Reshaping an antibody interface against 3-dehydroquinate dehydratase

The starting design was an antibody Fv that sat across a patch of loops and helices on 3-dehydroquinate dehydratase, touching it with both chains. All structures and binding outcomes here were computed, not measured.

Target sequence: MKILVIQGPNLNMLGHRDPRLYGMVTLDQIHEIMQTFVKQGNLDVELEFFQTNFEGEIIDKIQESVGSDYEGIIINPGAFSHTSIAIADAIMLAGKPVIEVHLTNIQAREEFRKNSYTGAACGGVIMGFGPLGYNMALMAMVNILAEMKAFQEAQKNNPNNPINNQK

Starting design: VH: EVQLVESGGGLVKPGGSLKLSCTASGFTFSKYDMSWVRQTPEKRLEWVAFINKDGDRIYYPDTVKGRFTISRDNAENTLYLQMSSLKSEDTAIYYCARHDKGFPAYWGLGTTLTVSS VL: DIQMTQSPSSLSASLGGRVTITCKASQDTMHILAWYQHKPGKGPRLLIHYVLILAPGIPSRFSGSGSGRDYSFSISNLEPEDVATYYCLQLSSDQSFGAGTKLELK

Co-folded model of the target and the binder:
Amino acid sequence: MKILVIQGPNLNMLGHRDPRLYGMVTLDQIHEIMQTFVKQGNLDVELEFFQTNFEGEIIDKIQESVGSDYEGIIINPGAFSHTSIAIADAIMLAGKPVIEVHLTNIQAREEFRKNSYTGAACGGVIMGFGPLGYNMALMAMVNILAEMKAFQEAQKNNPNNPINNQK
Amino acid sequence: EVQLVESGGGLVKPGGSLKLSCTASGFTFSKYDMSWVRQTPEKRLEWVAFINKDGDRIYYPDTVKGRFTISRDNAENTLYLQMSSLKSEDTAIYYCARHDKGFPAYWGLGTTLTVSS
Amino acid sequence: DIQMTQSPSSLSASLGGRVTITCKASQDTMHILAWYQHKPGKGPRLLIHYVLILAPGIPSRFSGSGSGRDYSFSISNLEPEDVATYYCLQLSSDQSFGAGTKLELK
């Protein structure tokens, strides 16, 4: 299964410049942790990573996923979570599971950061677990996609059992 | 097998200078971020310097900034720590460490610096 | 700077027992926290990173948990080789270590 990971504005600065502001761990290292999780779990998953500081590029990337071989999206939209109805609309039209991740607990932040317009469009939100939140999102995504496939097989194989399973 | 061998420690008077080396083998040195971390006589671990794989991201704590210089030679698989204006509180065992997924994961055995009159 | 308060400073436990060591950070570490084992004459050994992920080759009797500012590290089924000093490290800001916990067997 192929999963698109979208990283929003300023996430490219993790581990760069002043470590007191951006910490010591880079976005590439977070992506490496996710790849290690896939390998060690023997997951049938291919990850593709995309980072941008531009709202429109996030929208374009989500739109490109429609009709593609991507089966799900994990997104950290950064500050656009709190401001972008346009990204929220793109998520709603993606036609596939989308999980939002935040490194920090946004419920413990300023009042304007407590609302996530993009999170409201997602199937779920994971926040406050730092880089580990991406592995949690990946595990959730794999389970969601497995349940979707199991449901599709059940409908295909026995859509109308007249003895016990009137659906 | 990952190996890191520190060298260059010794006895130095306050105000003196010393250069530590760390020779790496068993991995592609140029692909990894590196740190120097020291253990004080009180058994505290203290980060001393960090350098990324390309040598263009370098960080120091305030306690050594301006006195210590980390560098690397990727062609020779060697990490360096140039120390100057040494103080008694710089007395420690100095470890070379290779980062993996952000954390210092593989460490050498260390080399001892003593700063004493 | 994030200050790491590690407790206890020392502890003693029986073979086959269980111990727990804690680190409290002065601010949220975003789960960018690791645990190390250090024996005299050797370099520190990474046991756990990102709170709960075991480093390669580390047995599952080592475990970690926690969130925000409060983190725990446990060893179950204690063995003689576990006699060491243990440290936490955070990287969510610069690098800062806990003061260490010396583990001895009874």

Binder residues carry H: or L: for the heavy or light chain, each numbered sequentially, and target residues have no prefix. Both chains met around Met24. The heavy chain made polar contacts with Gly15, Arg17, Arg20 and Gln29, while the light chain covered a hydrophobic stretch from Phe129 to Leu132. Each round altered the best design so far, the incumbent.

Round 1 combined H:R57L, H:Y59H and L:Y50R. H:Arg57 and H:Tyr59 had hydrogen-bonded to the Gly15 backbone, and L:Tyr50 had rested against Val25, Ile33 and Pro131. The prediction was a large regression from the starting design. No reliable pose emerged, perhaps because hydrogen bonds were disturbed while a charge entered a hydrophobic patch.

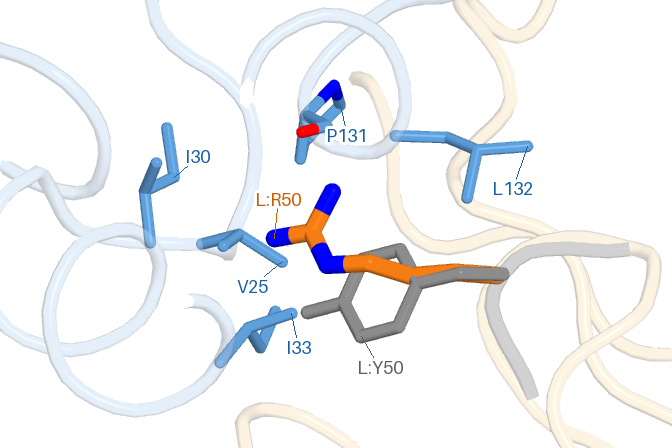
L:Y50R laid onto the earlier pose near Val25, Ile33 and Pro131, with the old side chain gray, the new one orange and target residues blue. In every panel, a dashed line is a polar contact in that particular model; the text counts only contacts that most of the models share.

Round 2 paired H:R57Q, at the Gly15 and His16 contact, with L:I32W, where isoleucine had touched Val25 and Pro131. The pair was predicted to make a far poorer binder. Its placement was uncertain, but glutamine may have lacked reach, or tryptophan room.

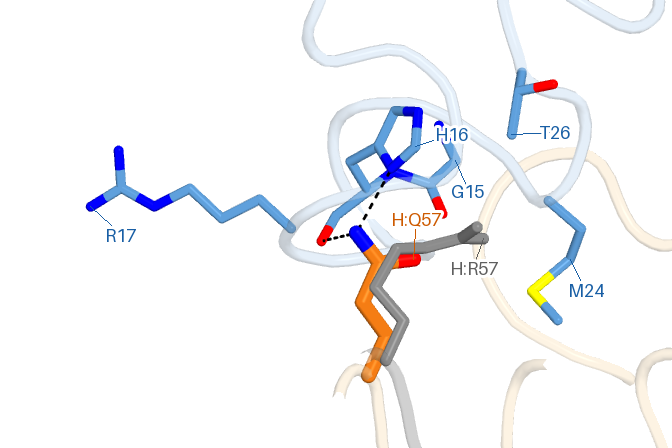
H:R57Q beside the target's Gly15, His16 and Arg17.

Round 3 introduced H:K101L and L:D94L. The lysine had lain against Glu32, Ile33 and Thr36, and the aspartate had shared a backbone hydrogen bond with Pro19. Together the substitutions raised predicted binding and were carried forward. H:Leu101 contacted Glu32 and Ile33, L:Leu94 leaned on Pro19 and Arg20, and L:Asp1 gained a salt bridge to Arg20. Nonpolar packing plausibly helped, though neither leucine was tested alone.

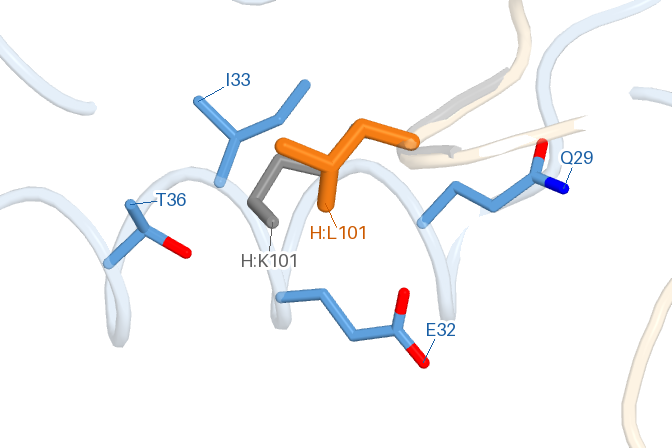
H:K101L beside the target's Glu32, Ile33 and Thr36.

Round 4 tried H:R57K, L:L94D and L:Q95D, whose original residues had touched Gly15 and His16, Pro19 and Arg20, and Met24, respectively. The modelled hold became much looser. There was no dependable pose to inspect, although adjacent carboxylates could be costly to bury near Pro19 and Met24.

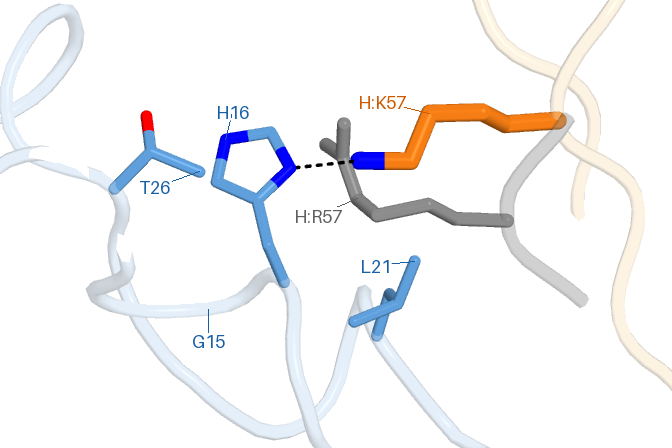
H:R57K near the target's Gly15 and His16.

Round 5 made L:S93I and L:L94I. The serine had only grazed the target around Arg20, while the leucine had pressed on Pro19 and Arg20. Compared with the incumbent, the variant lost predicted affinity. Both isoleucines touched Arg20 and L:Ile94 still met Pro19, so the contacts did not explain the loss.

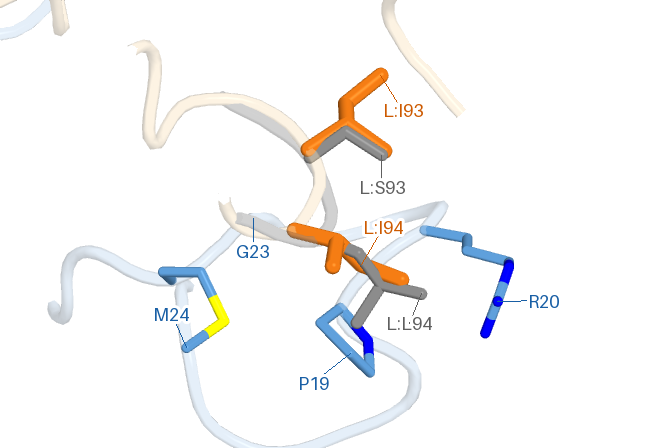
L:S93I and L:L94I near the target's Pro19, Arg20 and Met24.

Round 6 brought H:G102A and L:M30I. The glycine had scarcely reached Val25 and Gln29, and the methionine had rested on Thr104. The result was a computed improvement and became the incumbent. H:Ala102 met Val25, while L:Ile30 kept Thr104 and added packing and a backbone hydrogen bond with Gly130. Nearby on the light chain, L:Ser93 and L:Leu94 bonded to the backbones of Arg20 and Pro19. The pair probably seated the binder more snugly.

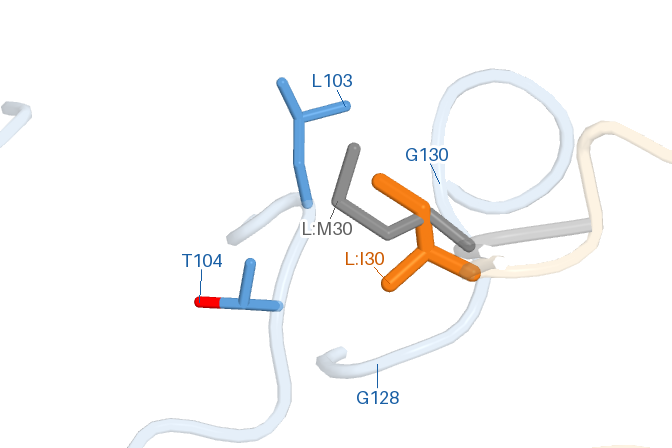
L:M30I beside the target's Leu103, Thr104 and Gly130.

Round 7 tested L:I53V and L:S92D. The isoleucine had touched Leu132, and the serine had bonded to Gly23, backbone to backbone. The expected result was a poorer binder than the incumbent. L:Asp92 kept that bond, but the shorter valine hardly reached Leu132 and L:Ile30 lost its packing against Gly130, suggesting thinner hydrophobic coverage.

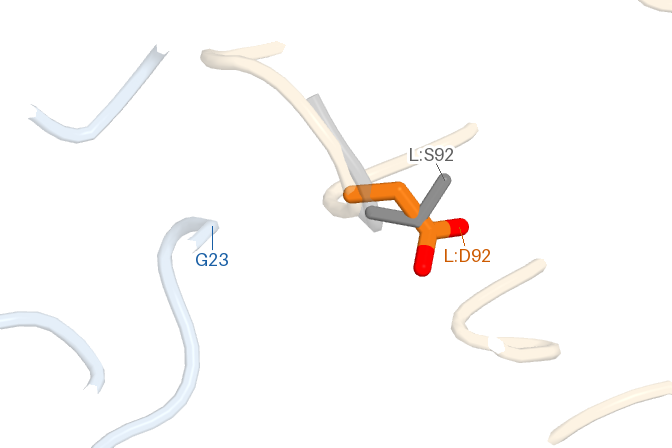
L:S92D next to the target's Gly23.

Round 8 combined L:I30Y and L:L91N. The old residues had supplied packing and backbone hydrogen bonds at Gly130 and Met24, respectively. Predicted binding fell sharply. The binder could not be placed with confidence; tyrosine may have been too bulky, or asparagine too polar for Met24.

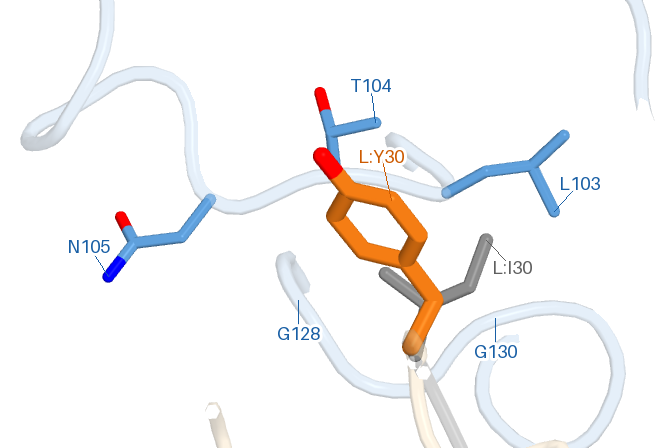
L:I30Y near the target's Leu103, Thr104 and Gly130.

Round 9 applied L:Y50I, where tyrosine had met Ile33 and Pro131, and L:L94E, at the Pro19 and Arg20 contact. The computed hold was looser. L:Ile50 touched Ile33 and Leu132, and L:Glu94 formed a salt bridge with Arg20. However, L:Asp1 lost its own bridge and L:Ile53 left Leu132, so the new contacts may merely have replaced old ones.

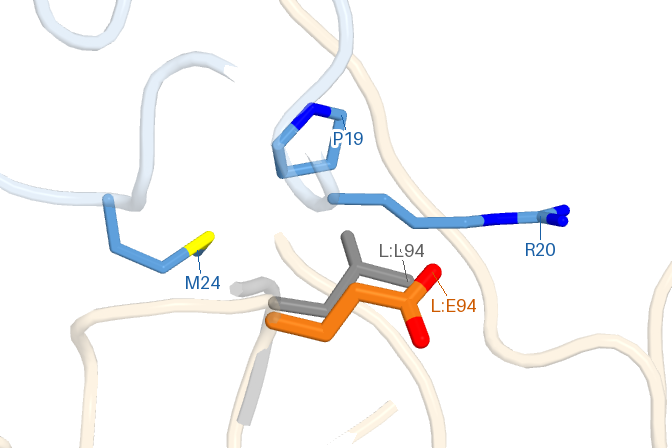
L:L94E beside the target's Pro19, Arg20 and Met24.

Round 10 made H:F50L, H:A102Y and L:S93Q, at residues that had contacted Met24, Val25 and Arg20, respectively. The variant showed a loss of predicted affinity. Those contacts survived, and H:Tyr102 added hydrogen bonds to the Met24 and Val25 backbone. Yet H:Arg57 lost His16, H:Leu101 lost Glu32 and L:Asp1 lost Arg20, possibly because accommodating the ring shifted the binder.

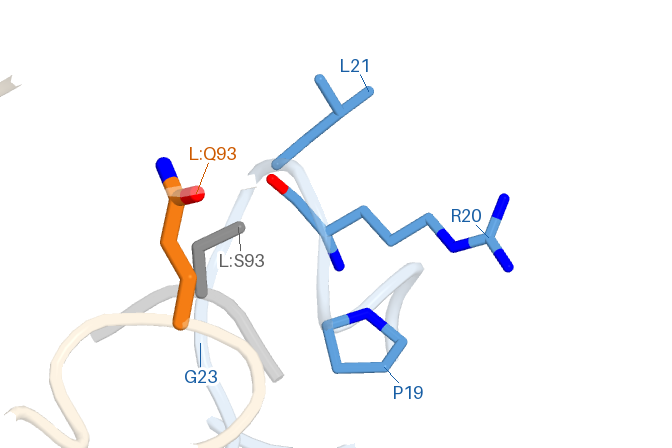
L:S93Q near the target's Pro19, Arg20 and Gly23.

Round 11 tried H:R57A, L:S93N and L:L94D. The arginine had leaned on His16, the serine on Arg20, and the leucine on Pro19 and Arg20. This was a predicted regression from the incumbent. L:Asn93 preserved the serine's contacts, but H:Ala57 had no lasting contact, L:Asp94 only brushed the target, and L:Ile53 left Leu132. Lost packing was the likely cost.

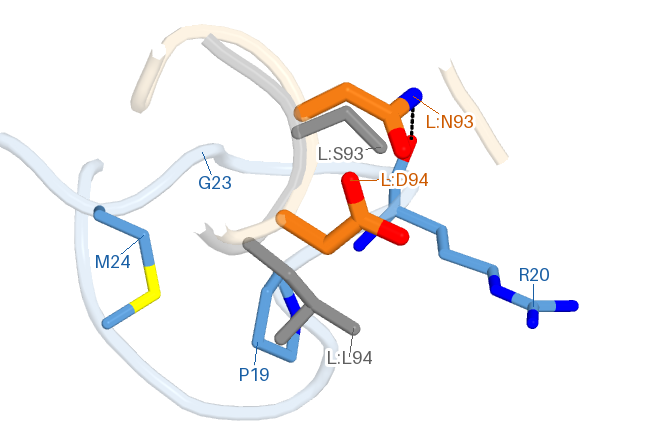
L:S93N and L:L94D near the target's Pro19, Arg20 and Met24.

Round 12 combined H:A102I, at the Val25 contact, with L:S93Q and L:L94V, where the old residues had bonded to the Arg20 and Pro19 backbone. The modelled binder was poorer. H:Ile102 reached Val25, Ile33 and Pro131, but L:Ile32 lost Val25, L:Tyr50 lost Ile33, and those hydrogen bonds disappeared. The larger residue may have displaced its neighbours.

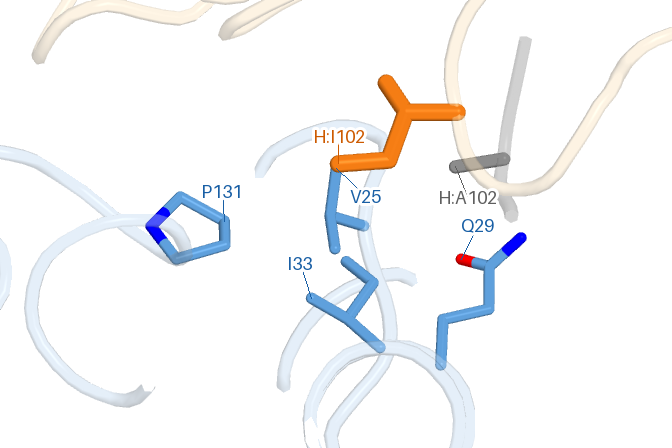
H:A102I among the target's Val25, Ile33 and Pro131.

Round 13 introduced L:H31M, L:Y50L and L:S92A. The histidine had touched Phe129, the tyrosine Ile33 and Pro131, and the serine the Gly23 backbone. Here predicted binding rose, and all three substitutions were kept. L:Met31 spanned Phe129 and Leu132, L:Leu50 retained Ile33, and L:Ala92 made only glancing contact. Hydrogen bonds to Pro19, Arg20 and Gly23 were lost, so a better hydrophobic fit may have outweighed them.

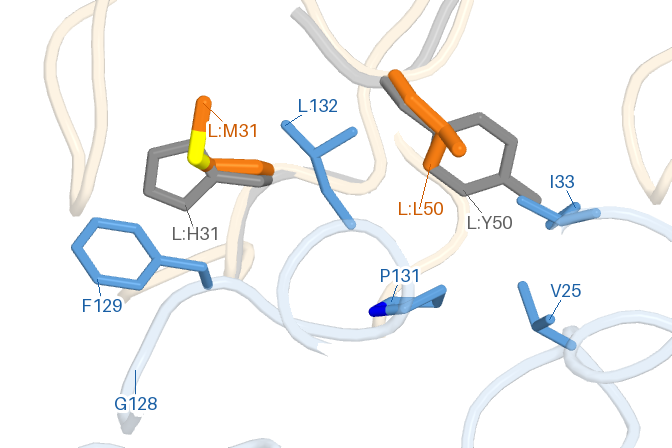
L:Y50L and L:H31M near the target's Ile33, Phe129 and Leu132.

Round 14 paired H:F50I, at the Met24 contact, with L:L52Y, at the Leu132 contact. The predicted hold loosened. Both new residues kept those partners and other contacts appeared, leaving no clear structural explanation.

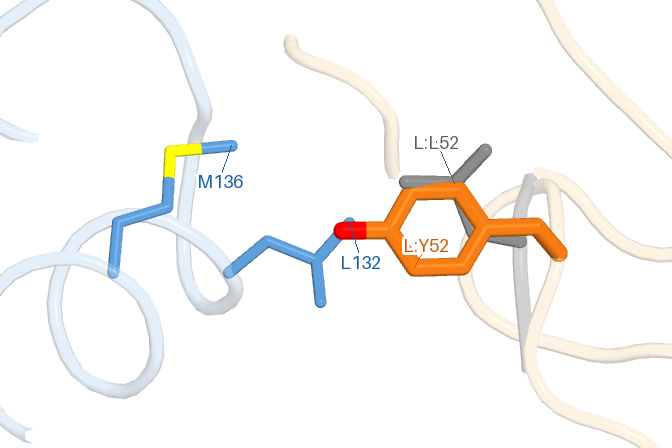
L:L52Y beside the target's Leu132 and Met136.

Round 15 made L:L50M, L:L52D and L:L94M, replacing leucines that had touched Ile33, Leu132, and Pro19 and Arg20, respectively. Computed affinity dropped relative to the incumbent. L:Met50 added Pro131 and Leu132, and L:Met94 restored the Pro19 backbone bond, but L:Asp52 nearly lost touch with Leu132. A charge beside that hydrophobic residue may have outweighed the gains.

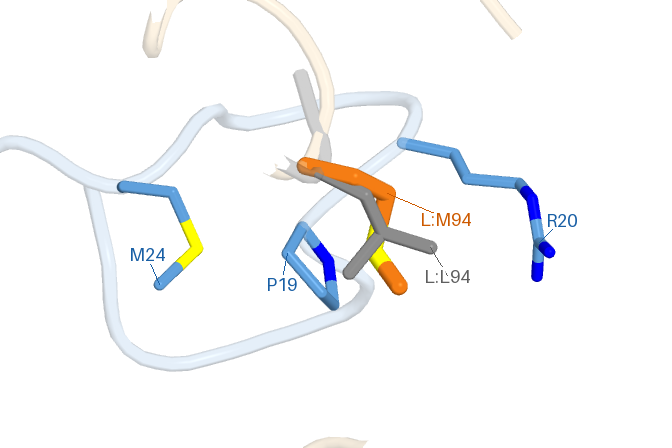
L:L94M beside the target's Pro19, Arg20 and Met24.

The best design overall came from round 13 and carried H:K101L, H:G102A, L:M30I, L:H31M, L:Y50L, L:S92A and L:D94L. It was predicted to bind far better than the start, with a confidently modelled interface.

Final design: VH: EVQLVESGGGLVKPGGSLKLSCTASGFTFSKYDMSWVRQTPEKRLEWVAFINKDGDRIYYPDTVKGRFTISRDNAENTLYLQMSSLKSEDTAIYYCARHDLAFPAYWGLGTTLTVSS VL: DIQMTQSPSSLSASLGGRVTITCKASQDTIMILAWYQHKPGKGPRLLIHLVLILAPGIPSRFSGSGSGRDYSFSISNLEPEDVATYYCLQLASLQSFGAGTKLELK

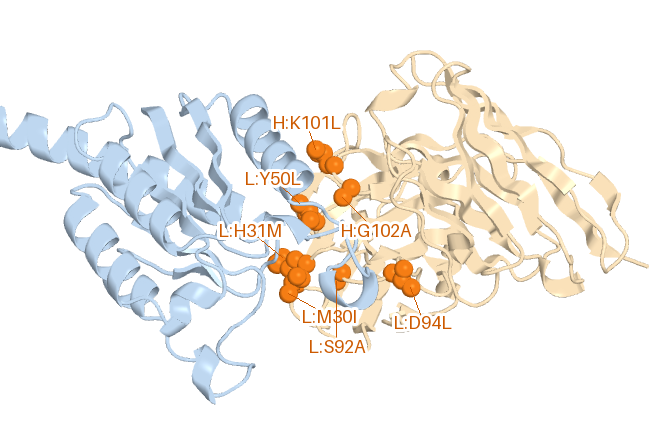
The final complex, with the target pale blue, the binder pale orange and side chains that differ from the start as orange spheres.

For this target, the predictions favored medium-sized nonpolar side chains, although every substitution was judged alongside others. That meant isoleucine at L:30 against Thr104 and Gly130, and L:Met31, L:Leu52 and L:Ile53 around Leu132. Leucines suited L:50 and H:101 at Ile33, and L:94 at Pro19 and Arg20. H:Phe50 and L:Leu91 held Met24, while L:Ile32 and a small alanine at H:102 covered Val25.

The predictions also favored keeping the polar contacts: H:Arg57 and H:Tyr59 at Gly15, H:Asp33 at Gln29, and H:Asp62 and L:Asp1 at Arg20. They argued against replacing H:Arg57, adding bulk at H:102, L:30, L:32 or L:93, and placing charges at L:50, L:52, L:92, L:94 or L:95. Even swaps between similar hydrophobic residues often accompanied losses, so shape appeared to matter as well as chemistry.